Mutating a minibinder against a Bacillota DNA-binding response regulator

The target is a DNA-binding response regulator from Bacillota, possibly just one domain of it: MRKMVLDMQSGIHAHNMERMLMQKLEDYQVVISESPDSTAEWCKVHSPDVLLMEVKAYSPWMFSERMEIREKLRQSNPDCRIILFVDDESDYDLTEHVRQAKREGLIDAFLFGSVSENYFASVVDSV

The starting minibinder is: MTKEEYEEAMSKLWPIIKAAEKLYAYMIAKRGGPEANKAAKRLLNIIEEMYVIYHDLNYAAKQ

Co-folded model of the target and the binder:
Amino acid sequence: MRKMVLDMQSGIHAHNMERMLMQKLEDYQVVISESPDSTAEWCKVHSPDVLLMEVKAYSPWMFSERMEIREKLRQSNPDCRIILFVDDESDYDLTEHVRQAKREGLIDAFLFGSVSENYFASVVDSV
Amino acid sequence: MTKEEYEEAMSKLWPIIKAAEKLYAYMIAKRGGPEANKAAKRLLNIIEEMYVIYHDLNYAAKQ
């Protein structure tokens, strides 16, 4: 059984993603983090295989803040895969930060709000 | 290129992205061996880059 910690700005999106992933992926558990402040500790407690974090252009979901969580995760959970999600993909600077993070090997994948559900689930399954 | 030409390029790219997404989902579902997994990882990277191209075109259209 694989486990994800999900840290989203949008609670509606978080619950919709949880339902979709559990429908499409057998033996998959999703734990929704209550806030970015608690996400690193949730990962220590739950030992997830994947951390998925939404990135925004404002605090506390900014790219730099997500990279701080990444640094903590690499120390406590070095085998955990990291996916960044960007819902507002029209933000050029934000999407460029996420692309560069992938190129530098800082994250394992990124996803936009416009991807299909089957593709989304497949990326989560394969990381 | 004009705004309309950028938008036309985007309209041509979008179905290519969506077809690639379907292919990726198919490949993951079939659970291939090591060479198939390598090909899928390459395809994931390509899809990610195609989204970046789509966003670059959108940005250019709005300048």

All structures and outcomes here come from computational prediction, and none has been measured in an experiment.

Step 1 is E48D. In the binder's second helix, E48 forms a salt bridge with target K102, rests against target F110 and hydrogen bonds to that residue's backbone. Once the mutation is made, the predicted interaction is undermined, so the starting design remains the current lead. D48 still touches F110 but makes neither polar contact, probably because aspartate is one methylene shorter.

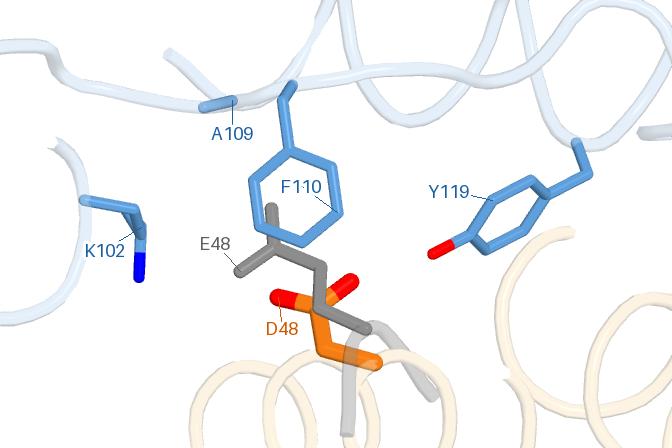
E48D, with the old side chain in gray, the new one in orange, and target K102, A109, F110 and Y119 in blue. Throughout, dashed lines are the polar contacts of just the one model drawn; the description keeps to bonds found in a majority of the models.

Step 2, E48R, reverses the charge of the same glutamate that pairs with target K102. The model suggests that this greatly hinders recognition, and E48 stays. No reliable bound arrangement emerges, so there are no new contacts to read. Repulsion between arginine and the target's lysine is a plausible cause.

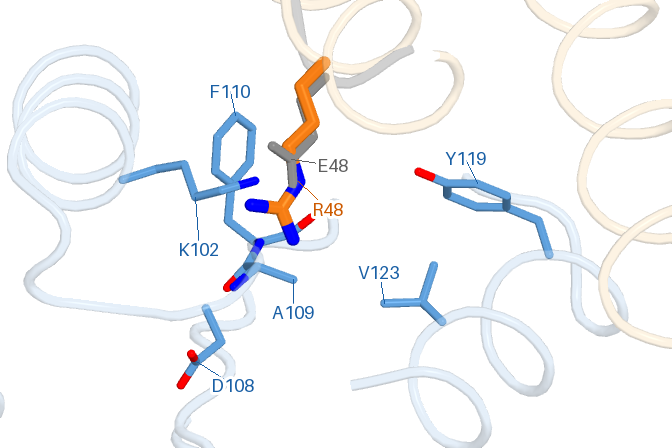
E48R laid onto the earlier design's pose, near target K102, D108 and F110.

Step 3 is L44I, at a second-helix leucine lying against target Y119 and V123. It renders the binder about equally potent in the prediction and is not carried forward. I44 keeps the contact with V123 and gives up Y119, which suggests that touching Y119 from this position is dispensable.

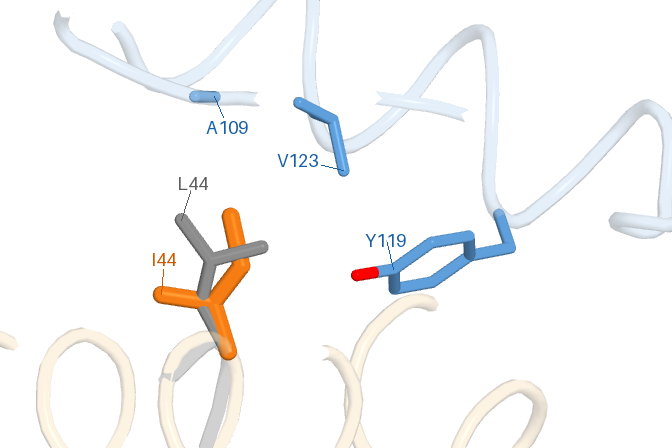
L44I beside target A109, Y119 and V123.

Step 4, L44V, shortens the same side chain facing target Y119 and V123. There is reason to expect weaker binding, so leucine stays. V44 touches only Y119. Binder R31 gains a salt bridge with target D125, but binder E48 loses its hydrogen bond to the target's F110 backbone. Valine may be too small to reach V123 and keep this helix seated.

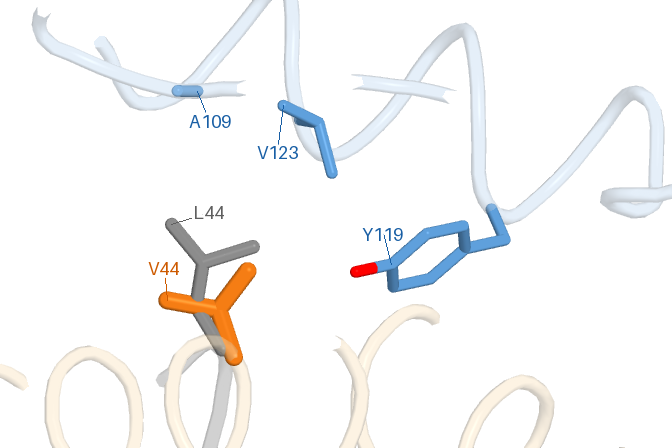
L44V with target A109, Y119 and V123.

Step 5 is D56P, late in the second helix, where the aspartate sits near the like charge of target E96. As modelled, the binder is about as sticky as before, and the current lead is unchanged. P56 meets target Y92, while binder Y59 loses its contact with that ring. Any relief from repulsion may be offset by that loss or by proline's poor fit in helices.

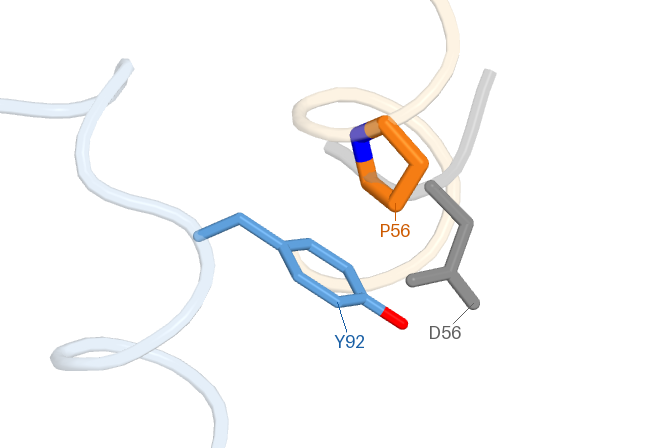
D56P next to target Y92.

Step 6, A25L, enlarges a first-helix alanine that rests on target N118. With this mutation, the computed interaction is weakened, and alanine is retained. L25 still touches N118, but binder E21 loses target V115, and binder Y24 loses target S122 and V123. The second helix picks up contacts with target D88, D91 and T95, so the extra bulk seems to shift the whole binder at the first helix's expense.

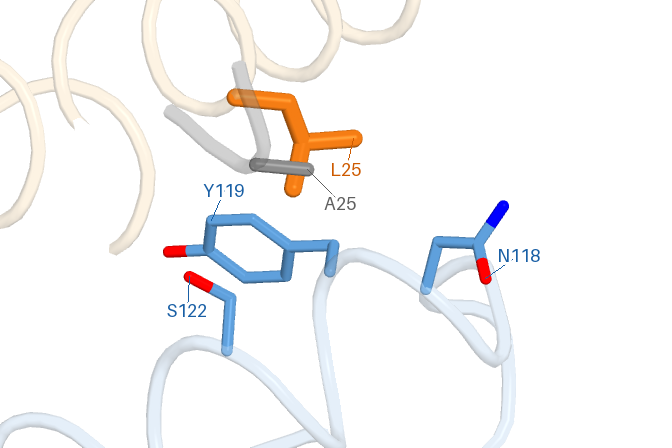
A25L near target N118, Y119 and S122.

Step 7 is R31A, in a binder loop where the arginine has no consistent contact with the target. The model suggests that recognition is essentially unaffected, and the mutation is not kept. A31 has no lasting contact either, so this position probably contributes little in this design.

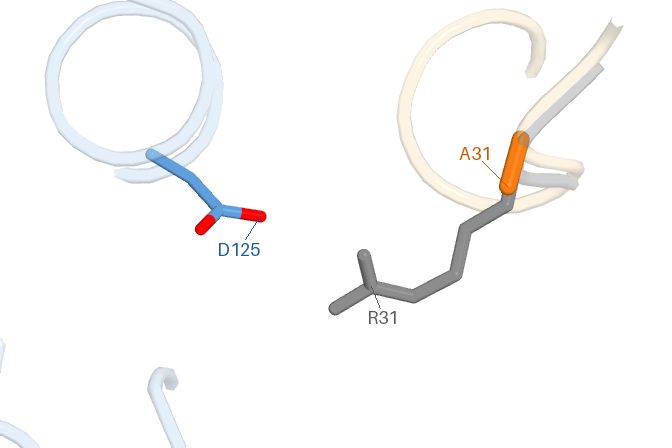
R31A with target D125.

Step 8, E48Y, puts an aromatic ring in place of the glutamate that engages target K102 and F110. This renders the binder less potent in the prediction, so E48 remains. Y48 lies against both residues and keeps the backbone hydrogen bond, but it cannot form the salt bridge. Binder N45 also loses its hydrogen bond to K102, and binder L44 and Y59 come off target V123 and Y92, respectively. Both the missing charge and the added bulk probably matter.

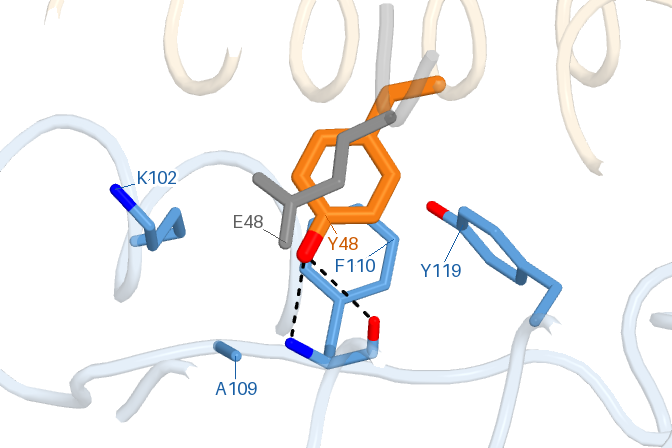
E48Y among target K102, A109, F110 and Y119.

Step 9 is Y59F, removing the hydroxyl from a second-helix tyrosine that leans on target Y92. Binding is expected to be stronger, and this variant becomes the current lead. F59 leans on the same ring, so the contacts alone don't explain the gain. Perhaps a less polar ring suits a contact in which the hydroxyl has no hydrogen-bond partner on the target.

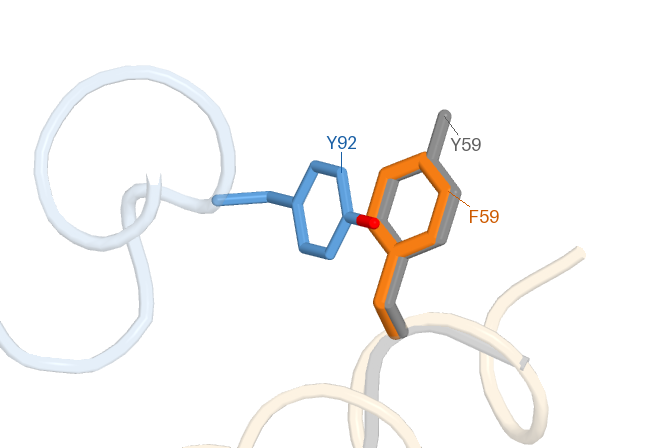
Y59F beside target Y92.

Step 10 applies L44V to the lead carrying Y59F, where the leucine still contacts target Y119 and V123. The modelled binder becomes far less sticky, and the mutation is dropped. V44 only grazes those two residues, and binder E48 again loses its hydrogen bond to the target's F110 backbone. Seeing that loss in two backgrounds supports the idea that bulk at position 44 helps hold E48 in place, one helical turn away.

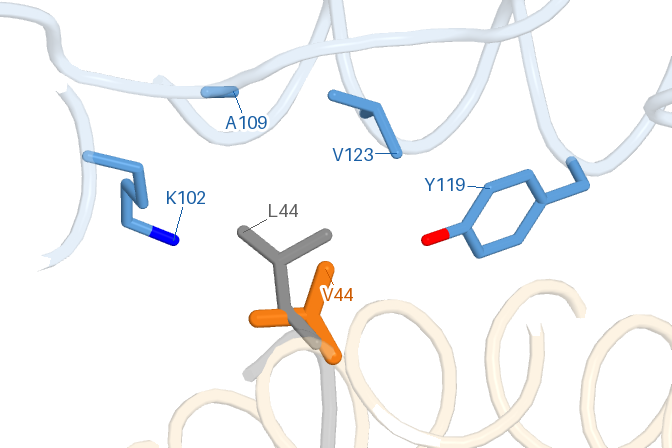
L44V near target K102, A109, Y119 and V123.

Step 11 makes A25L in the current lead, again replacing the methyl group against target N118. Once it is made, the predicted interaction is severely undermined, so A25 stays. L25 touches target N118 and Y119, and the second helix adds contacts with target D88, T95 and R99. As before, though, binder E21 loses target V115 and binder Y24 loses target S122 and V123. The added contacts apparently cannot make up for disturbing the first helix's close fit.

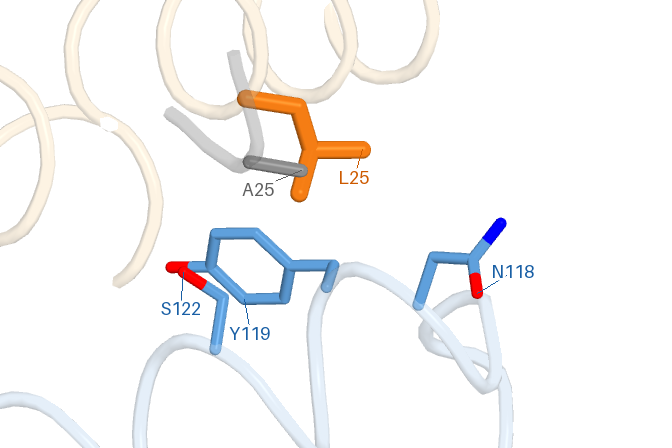
A25L with target N118, Y119 and S122.

Step 12 is E21T. This first-helix glutamate lies across target V115 and Y119 and hydrogen bonds to both the backbone and side chain of target S116. The model suggests that the mutation hinders recognition, and it is set aside. T21 retains only Y119. Binder I28 gains target D125, but binder W14, A25 and L44 lose target S114, N118 and Y119, respectively. Threonine is probably too short to replace a carboxylate anchored on the target's S116 loop.

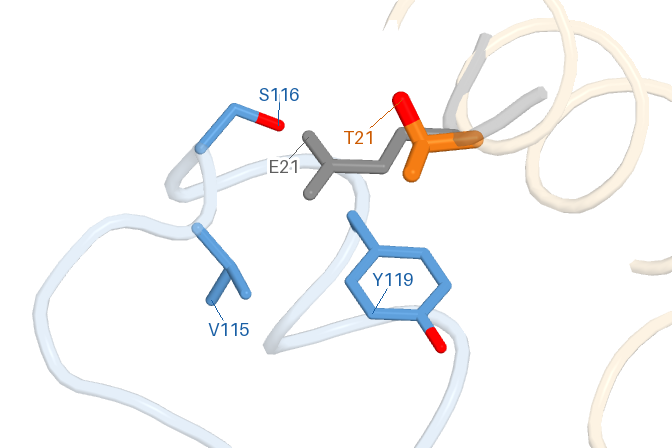
E21T beside target V115, S116 and Y119.

Step 13 is Y24F, at a first-helix tyrosine that nestles against target Y119, S122 and V123 and hydrogen bonds to target S126. It renders the binder far more potent in the prediction and joins Y59F in the current lead. F24 keeps the ring contacts without the hydrogen bond, and binder I28 now touches target D125. Burying a hydroxyl means stripping water from it, and the bond to S126 may not have repaid that cost.

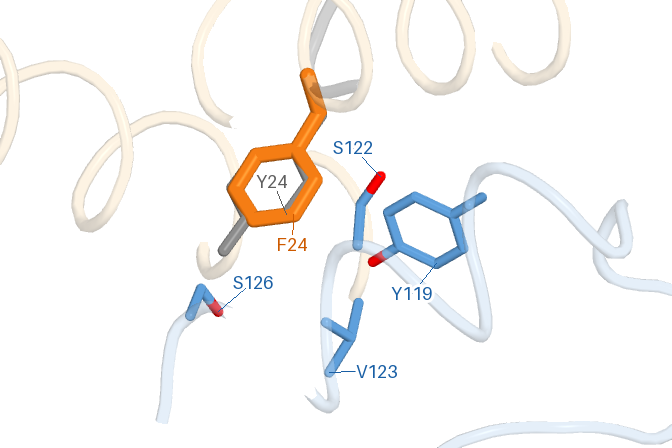
Y24F among target Y119, S122, V123 and S126.

Step 14, V52I, adds a carbon to a second-helix valine that touches only target R99 in the current lead. There is reason to expect stronger binding, so it is carried forward with Y24F+Y59F. I52 keeps R99 and also reaches target F110 and F112. The longer hydrophobic side chain probably fills space over these two strand phenylalanines.

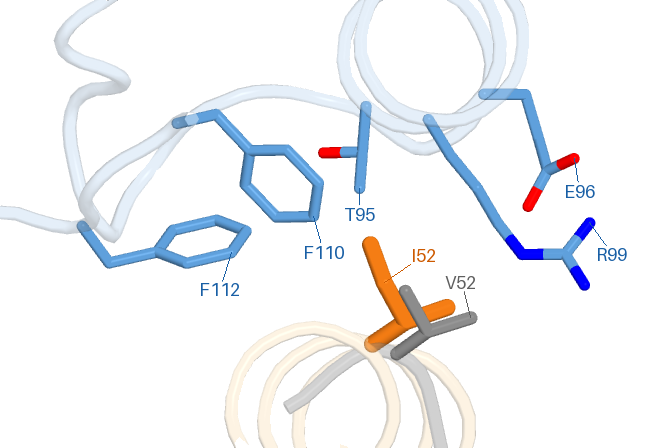
V52I with target T95, E96, R99, F110 and F112.

Step 15 is E21Y, replacing the glutamate that bonds to target S116 and lies on target V115 and Y119. In the model this leaves the binder much less sticky, and the current lead stands. The complex is too uncertain for its contacts to be interpreted. A bulky phenol presumably cannot reproduce the carboxylate's hydrogen bonds in the same space.

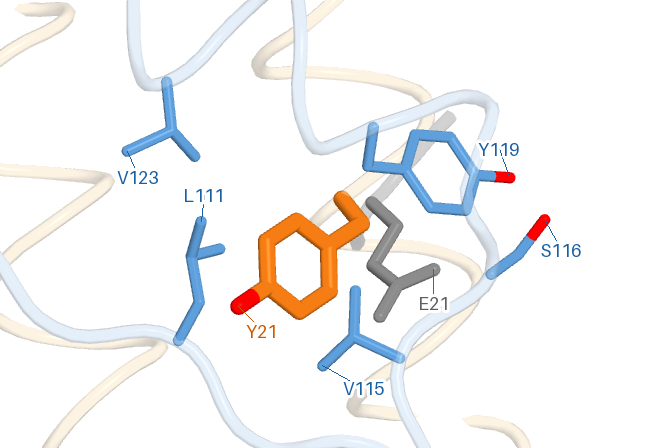
E21Y near target L111, V115, S116, Y119 and V123.

Step 16 makes E48D in the Y24F+V52I+Y59F background, where E48 still pairs with target K102 and both touches and hydrogen bonds to target F110. With this mutation, the computed interaction is greatly weakened, and glutamate is kept. This time D48 holds the salt bridge and still touches F110, but the backbone hydrogen bond is gone and binder I52 loses F110. Charge alone seems insufficient without glutamate's reach.

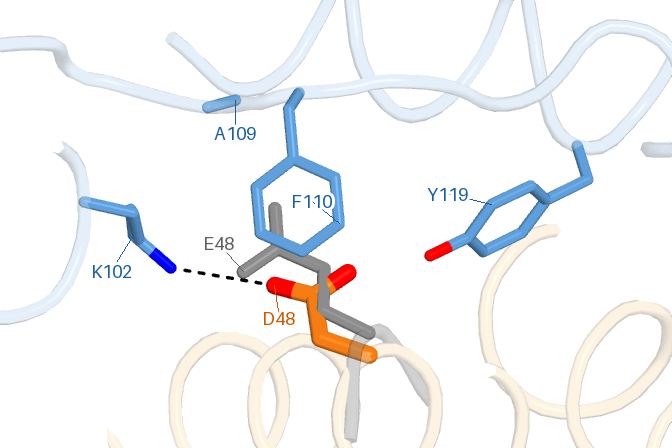
E48D beside target K102, A109, F110 and Y119.

Step 17, E21K, puts a positive charge in place of the glutamate contacting target V115, S116 and Y119. The model suggests that this sharply hinders recognition, so E21 stays. The binder cannot be placed on the target with confidence, which leaves the reason tentative. Lysine is long enough, but its charged amine cannot accept hydrogen bonds from S116 as a carboxylate can.

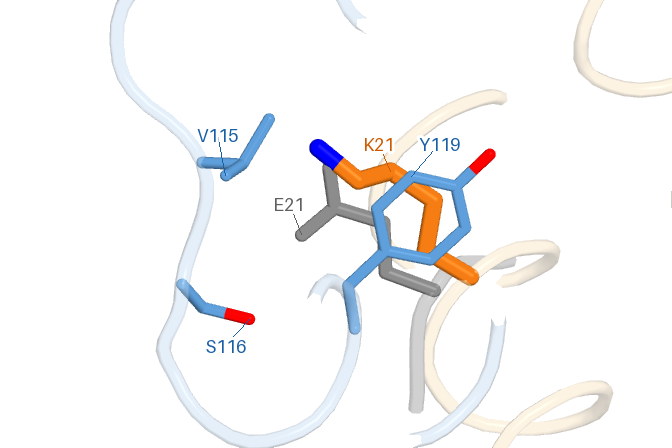
E21K with target V115, S116 and Y119.

The best design overall is Y24F+V52I+Y59F, which has a confidently modelled interface and is predicted to bind far better than the start: MTKEEYEEAMSKLWPIIKAAEKLFAYMIAKRGGPEANKAAKRLLNIIEEMYIIYHDLNFAAKQ

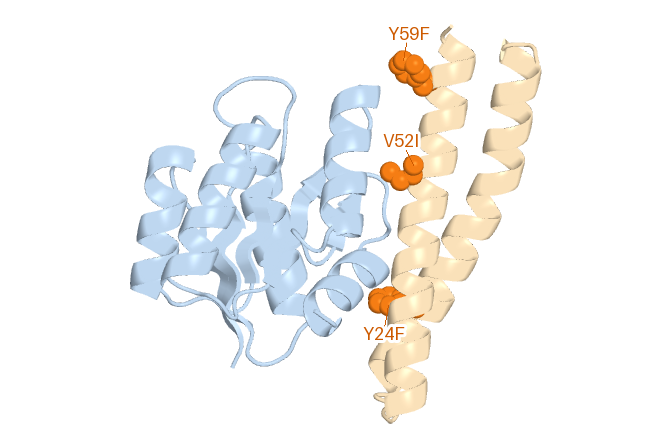
The whole final complex, with the target in pale blue, the binder in pale orange and the side chains of Y24F+V52I+Y59F as orange spheres.

For this target, the predictions favor a glutamate anchor on each binder helix. E21 hydrogen bonds to target S116, and E48 engages both target K102 and the F110 backbone. Every replacement tried is predicted to weaken binding: threonine, tyrosine or lysine at 21, and aspartate, arginine or tyrosine at 48.

Around those anchors, they favor hydrophobic side chains of closely matched size. That means phenylalanine over tyrosine at binder position 24, against target Y119, S122 and V123, and at 59, against target Y92. Isoleucine at 52 covers target F110 and F112, while leucine or isoleucine at 44 reaches target V123. Binder positions 31 and 56 look more forgiving, though each has only one substitution as evidence. Besides replacing either glutamate, the predictions argue against shrinking 44 to valine or enlarging alanine 25 to leucine, both of which disturb contacts made by neighboring binder residues.